Designing a minibinder against a Cellulomonas Rrf2 regulator

The target is an Rrf2 family transcriptional regulator from Cellulomonas.

Target sequence: MPVHISAKVDYAVRALLLLAERAPDLVTAEALSTEQDLPREYAEQILTELRKLGYVVSKRGARGGFHLARPADEVLVGPVVAALEGPFVTVRAAPPDRLEYRGVAQHLPTLWGAIDETLHGVLDHVTLADLLAGPVLDVREGAAG

Starting minibinder: PSFMERVEEEYERLKEEYENAPLEEKEDLQYDLLAHVFNAMYKAMDMHAEGLPEEEYEEKMAQLDELKEEAYALKAELEAELAAQ

Folding the sequences together gives this model.
Amino acid sequence: MPVHISAKVDYAVRALLLLAERAPDLVTAEALSTEQDLPREYAEQILTELRKLGYVVSKRGARGGFHLARPADEVLVGPVVAALEGPFVTVRAAPPDRLEYRGVAQHLPTLWGAIDETLHGVLDHVTLADLLAGPVLDVREGAAG
Amino acid sequence: PSFMERVEEEYERLKEEYENAPLEEKEDLQYDLLAHVFNAMYKAMDMHAEGLPEEEYEEKMAQLDELKEEAYALKAELEAELAAQ
């Protein structure tokens, strides 16, 4: 059961981190492209998608710039991923808690659900500000208790 | 159907919806068309990372690039139409 972070999520989080670092200054799609080594059209498209999702605000104009819609310490990585890709864990296209199993398989939904909760335990407690500050191990240790 | 067949079929469906829509809906539908192509390109990247051979990846990306260029041409046409309003 390999876990892969999609290219789209990777690009989106990198875009948000650059905006968080540069706040309150505007960042252009060209700057994102250069700073994060993304093709320009991908940088432009991902910033536009993040704006439509409410994470980014743009300033109008032919060469407008972008900034975060909310402070970096209020933007959680988990909700961003869910907004872009949907649920973290699905089994046969359904969330784990919607599956009914019988007999020897009766405890599988609990196992699948625990994997989903573990991902949420990390991703829903990490902000952009946390990532700018350094490794996120302290967040998991503090949150898990 | 193959990955590219599904992508192209949905692209044509979205393009037809865009072409038949009233002007006030076209910006959102044009965005949906571009978003579909970029999502397909992201998926092809993920397939490549998971083992899709380089030659197959390059072929898929070349086909997706053609769809992308068409979607951008439609975007440019729409922008010109809106500016003429």

All structures and binding outcomes here are computed predictions, and none comes from a measurement.

1. What do M45S and E50K do to the starting design? Binder M45 rests against target A7 and Y42, while binder E50 only grazes target H4. Result: The variant ranks far lower, with no reliable bound pose. Serine may leave a hydrophobic patch uncovered, though the charge reversal could also contribute. The starting design remains the incumbent, the best so far.

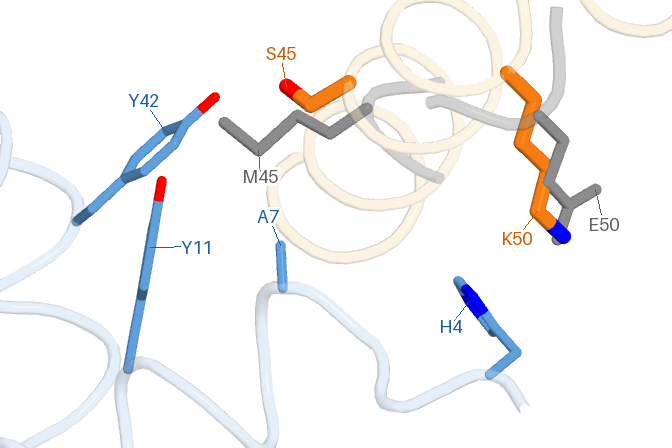
M45S and E50K near target H4, A7, Y11 and Y42, with old side chains gray, new ones orange and target residues blue. Each close-up shows one of several predicted models, with close polar atoms joined by dashes; the text goes by what most predictions agree on, which may be fewer bonds.

2. How does Q30N compare? Binder Q30, in helix 2, has no lasting contact with the target. Result: The substitution is predicted to be harmless but brings no gain, so the incumbent stays. N30 makes no steady contact either, which probably explains why shortening the amide side chain matters so little.

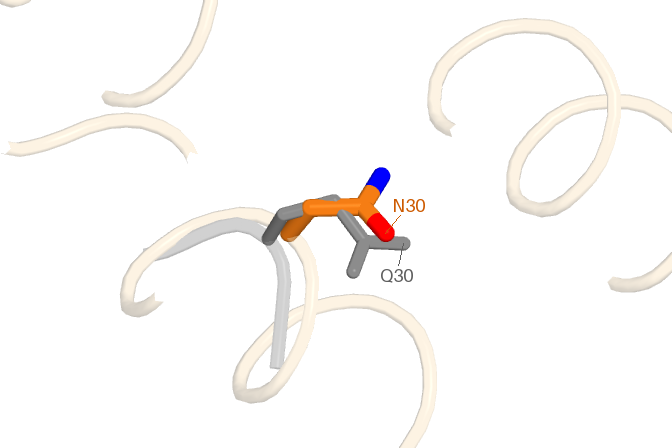
Q30N, with no target residue close enough to draw.

3. What follows from D46M with K68Y? Binder D46 sits against target S6 and hydrogen-bonds to the backbone of target A7. Binder K68, in helix 3, lies against target E41 and forms a salt bridge with it. Result: The modelled interface deteriorates sharply, and the binder cannot be placed with confidence. Methionine is a poor hydrogen-bond partner and tyrosine lacks a positive charge, so either substitution could remove an anchor.

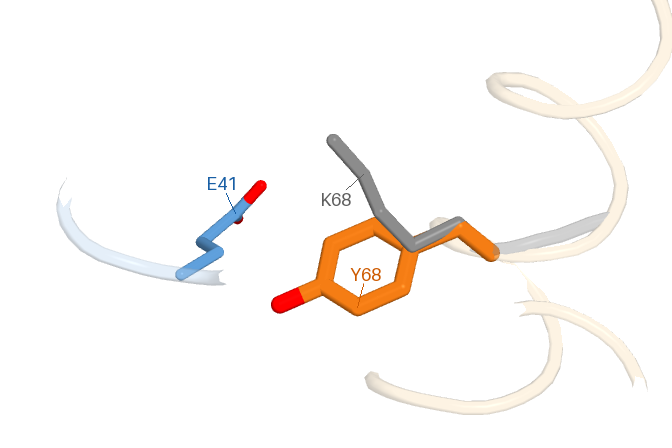
K68Y beside target E41, with the variant overlaid on the incumbent's pose.

4. How do Y31H and M41F fare? Binder Y31 leans on target T48 and K52, and binder M41 on target Y42. Result: This variant is predicted to bind more weakly. Both new rings keep their predecessors' partners, but the salt bridge from binder D28 to target K52 disappears. That loss may contribute, although it cannot be traced to either substitution alone.

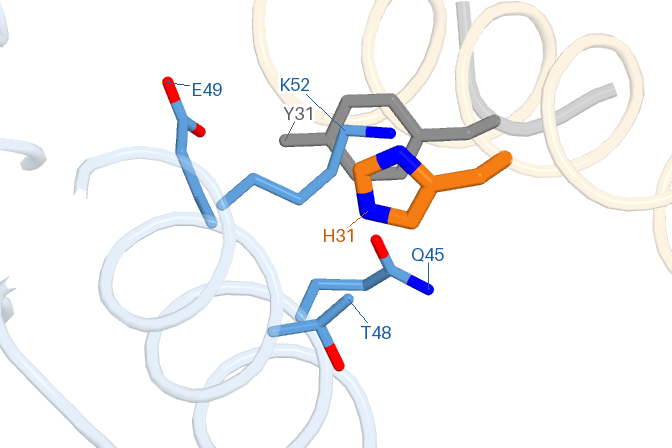
Y31H near target Q45, T48, E49 and K52.

5. What about F38L together with M41F? Binder F38 lies across target E41, Y42 and Q45, while binder M41 meets target Y42. Result: The pair is predicted to be very harmful, leaving no dependable pose. M41F still allowed a pose in the previous variant, so suspicion falls on F38L or the combination. Leucine may not cover the surface that a flat ring does.

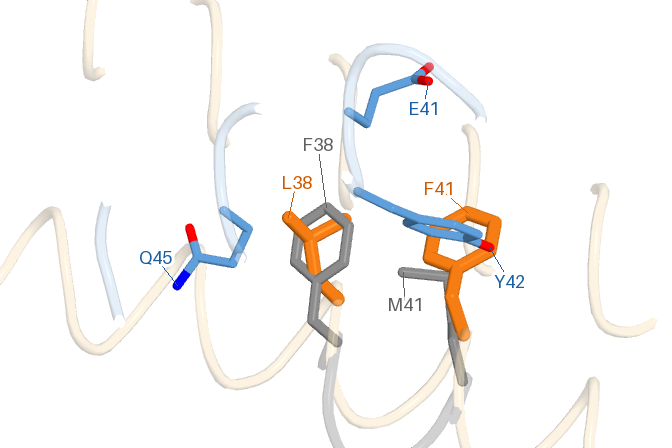
F38L and M41F with target E41, Y42 and Q45.

6. Where do D46V and E69P lead? Binder D46 contacts target S6 and the A7 backbone, and binder E69 sits near the similarly charged target E41. Result: The variant ranks far below the incumbent, and its position on the target is uncertain. Valine cannot make the aspartate's hydrogen bond, and proline may disrupt helix 3. Either could outweigh any relief from charge repulsion.

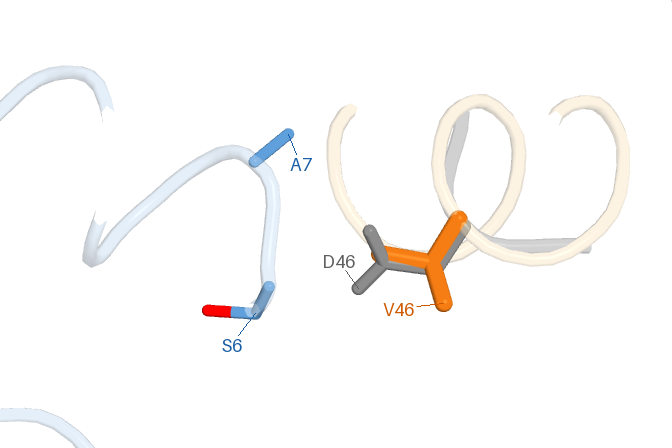
D46V near target S6 and A7, with the variant overlaid on the incumbent's pose.

7. What is the effect of E50V plus Y72G? Binder E50 brushes target H4, and binder Y72 rests on target E41. Result: The modelled interface deteriorates. Neither new residue keeps a steady contact with the target. Losing the tyrosine ring is a plausible cause, especially as glycine can also loosen a helix, but the two substitutions are not tested apart.

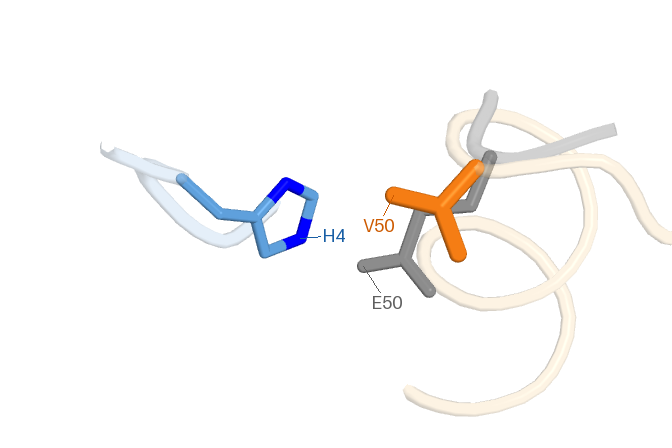
E50V near target H4.

8. How does the binder respond to F38W and Y42H? Binder F38 covers target E41, Y42 and Q45, and binder Y42 nestles against target A7, K8, Y11 and Y42. Result: Predicted binding is much weaker, with no convincing pose. Tryptophan may be too bulky for its site, or histidine too small and polar for its own. Being aromatic does not seem sufficient.

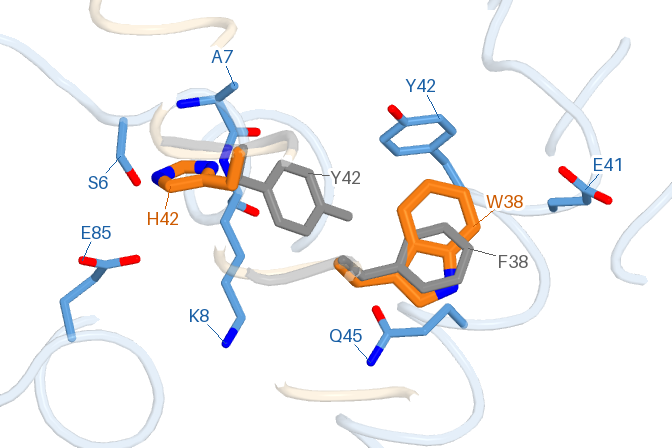
Y42H and F38W near target A7, K8, E41, Y42 and Q45, with the variant overlaid on the incumbent's pose.

9. What comes of F38Y and M45L? Binder F38 touches target E41, Y42 and Q45, while binder M45 touches target A7 and Y42. Result: The variant ranks lower. Both positions keep their partners, and L45 also reaches target Y11. Binder Y42 gains a hydrogen bond to target Q45, and binder E69 is no longer close to target E41. These changes look favorable, so the contacts do not explain the drop.

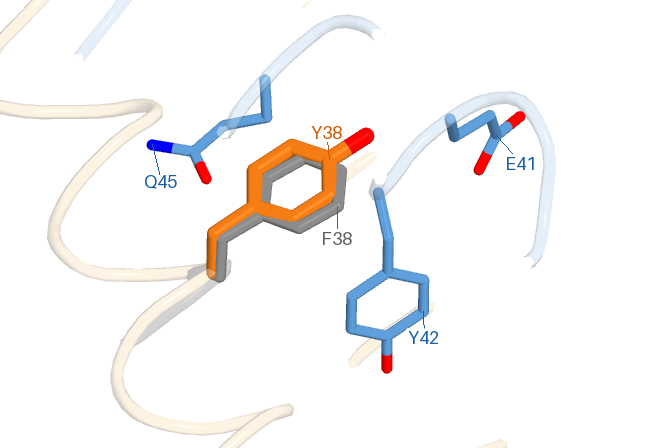
F38Y with target E41, Y42 and Q45.

10. And if M45L is paired with Y31E? Binder M45 lies against target A7 and Y42, and binder Y31 against target T48 and K52. Result: The modelled interface improves, and both substitutions enter the new incumbent. E31 still touches target T48 and forms salt bridges with target R51 and K52, while L45 keeps the methionine's partners. Binder D32 takes over from D28 in pairing with target K52. Matching acids to this basic patch is a likely benefit, though neither substitution is isolated.

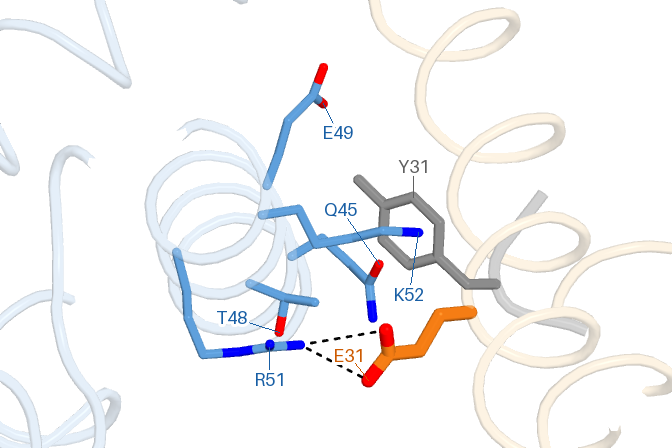
Y31E near target Q45, T48, E49, R51 and K52.

11. What does Y42F do on its own? Binder Y42 is lodged against target A7, K8, Y11 and Y42. Result: The variant is predicted to bind more tightly and becomes the incumbent. F42 keeps target K8, Y11 and Y42, and exchanges A7 for I46. Binder E50 gains a hydrogen bond to target H4, while binder M41 loses touch with target Y42. Without its hydroxyl, the ring probably fits this largely hydrophobic site better.

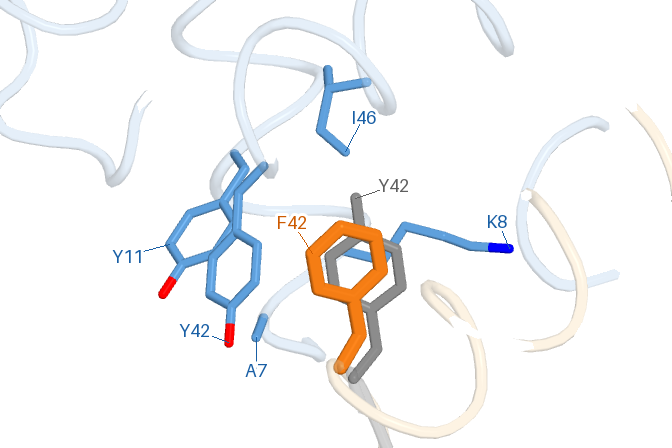
Y42F among target A7, K8, Y11, Y42 and I46.

12. How does F42Y combined with Q63E compare? Binder F42 contacts target K8, Y11, Y42 and I46, whereas binder Q63 has no regular partner on the target. Result: Together they are predicted to be harmful. The tyrosine trades target I46 for A7 again, binder M41 returns to target Y42, and E63 makes no steady contact. This mirrors the previous variant and supports a preference for phenylalanine, although Q63E could contribute.

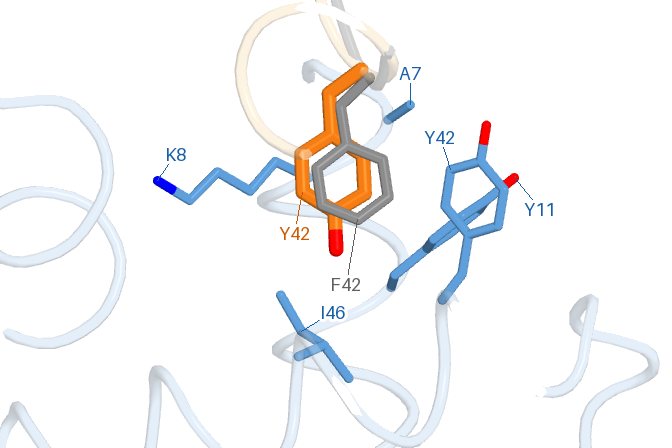
F42Y among target A7, K8, Y11, Y42 and I46.

13. What happens with N39S and K68A? Binder N39 hydrogen-bonds to target K8, and binder K68 provides packing and a salt bridge at target E41. Result: The ranking falls steeply. S39 hardly reaches target K8, and A68 has no lasting target contact, although binder M41 regains target Y42. The shorter side chains seem unable to span the gaps, and their shares of the loss are unknown.

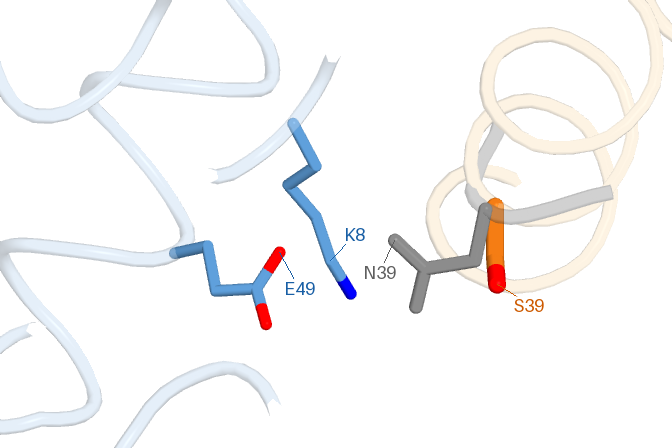
N39S near target K8 and E49.

14. What do A35T and F38Y bring? Binder A35 just skims target Q45, and binder F38 spans target E41, Y42 and Q45. Result: A large deterioration appears in the modelled interface. T35 lightly touches target Q45, E49 and K52. Y38 keeps the ring's partners and hydrogen-bonds to target E41, but binder K68 stops packing there, and binder E50 loses its bond to target H4. The added bulk may shift the fit. Both variants containing F38Y rank lower, though each carries another substitution.

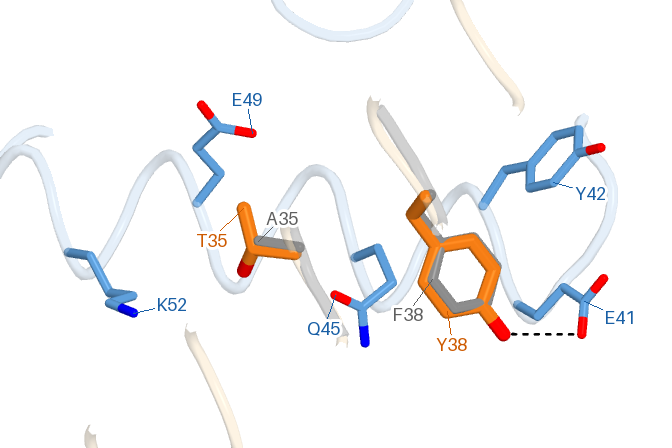
F38Y and A35T near target E41, Y42, Q45, E49 and K52.

15. How does D32Q fare alone? Binder D32 forms a salt bridge with target K52. Result: Binding is predicted to be weaker. Q32 makes only glancing contact with that lysine. Binder E50 also loses its hydrogen bond to target H4, while binder M41 regains target Y42. Since a neutral amide cannot form the salt bridge, this single substitution suggests that the negative charge matters.

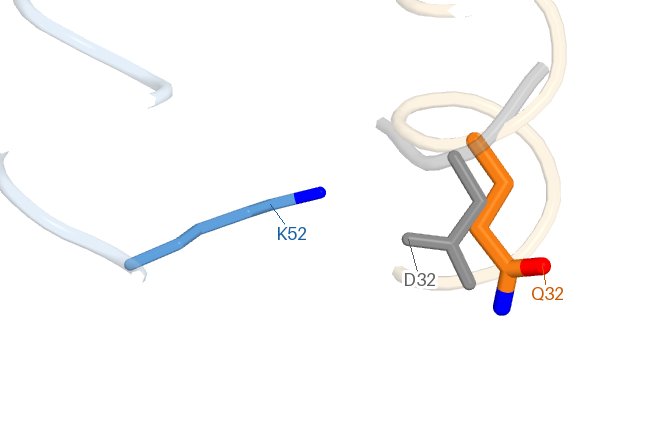
D32Q beside target K52.

16. What is the outcome of A35G with A44V? Binder A35 has a faint contact with target Q45, and binder A44 has no steady target contact. Result: The variant ranks higher and takes over as incumbent, with both substitutions. G35 still only grazes target Q45, and V44 gains no target partner. Elsewhere, binder E31 now packs against target K52, and binder Y72 hydrogen-bonds to target E41. The helices may settle differently, but contacts at the substituted positions do not explain the gain.

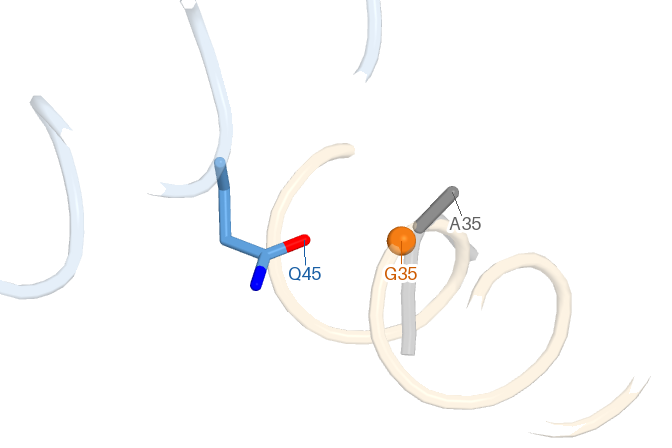
A35G near target Q45.

17. Where do F42L and Y72F leave the design? Binder F42 fits against target K8, Y11, Y42 and I46, while binder Y72 both rests on and hydrogen-bonds to target E41. Result: The combination is predicted to be strongly harmful. L42 misses target I46, and F72 loses the hydrogen bond and scarcely touches target E41. Binder L45 slips off target A7, although binder M41 regains target Y42. Poorer filling of the hydrophobic site and the missing hydroxyl could both contribute.

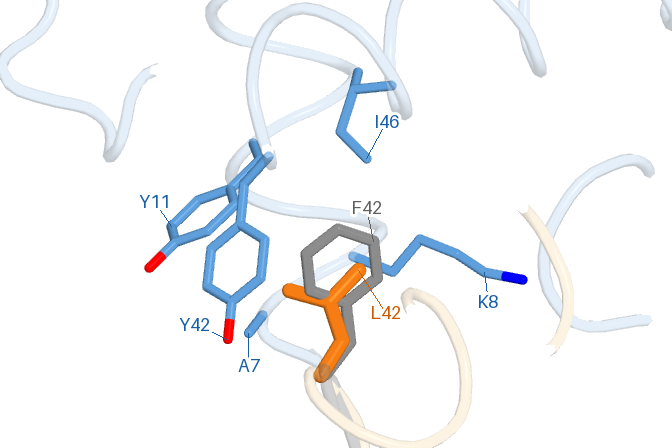
F42L among target A7, K8, Y11, Y42 and I46.

18. What changes with Y11F and Y72K? Binder Y11, in helix 1, has no persistent target contact, and binder Y72 supplies packing and a hydrogen bond at target E41. Result: This variant ranks below the incumbent. K72 forms a salt bridge with target E41, and F11 makes no steady contact. Binder E31 stops packing against target K52, while binder M41 regains target Y42. The charge pair may not make up for the lost ring, though Y11F could also affect the binder's fold.

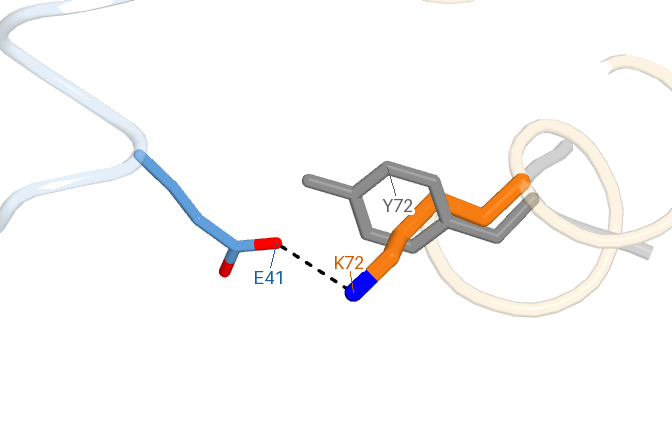
Y72K beside target E41.

The best design overall is variant 16, which carries Y31E, A35G, Y42F, A44V and M45L. It ranks far higher than the starting design, and its interface is predicted with confidence.

Final sequence: PSFMERVEEEYERLKEEYENAPLEEKEDLQEDLLGHVFNAMFKVLDMHAEGLPEEEYEEKMAQLDELKEEAYALKAELEAELAAQ

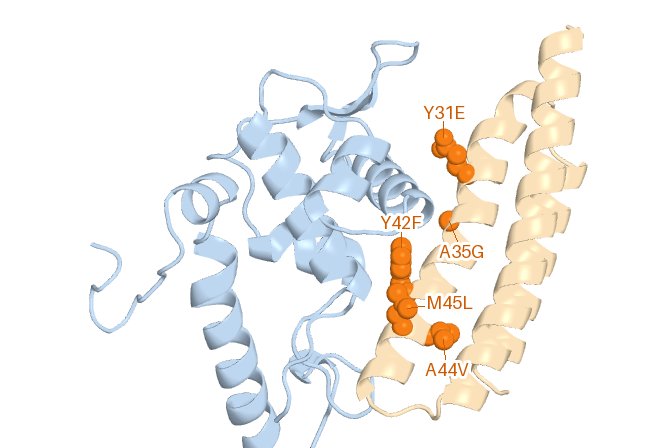
The final complex, with the target pale blue, the binder pale orange and side chains that differ from the start as orange spheres.

The predictions favor a hydrophobic center on binder helix 2. It consists of F38 across target E41, Y42 and Q45, F42 against target K8, Y11, Y42 and I46, and L45 on target A7 and Y42. Binder L34 adds packing at target Q45.

Around that center, the predictions favor complementary polar groups. Acids at binder 31 and 32 meet target R51 and K52, and binder D46 hydrogen-bonds to the target A7 backbone. From helix 3, K68 offers target E41 a positive charge, and Y72 offers it a ring and a hydroxyl. The best design also has glycine at binder 35 and valine at 44, for unclear reasons.

The clearest things to avoid in the binder are a hydroxyl on the ring at 42 and a neutral amide at 32, each tested alone. Variants that replace binder F38, N39, D46, K68 or Y72, or put serine at 45, also rank lower. Those substitutions all come in pairs, so the predictions favor keeping these side chains without establishing what each is worth.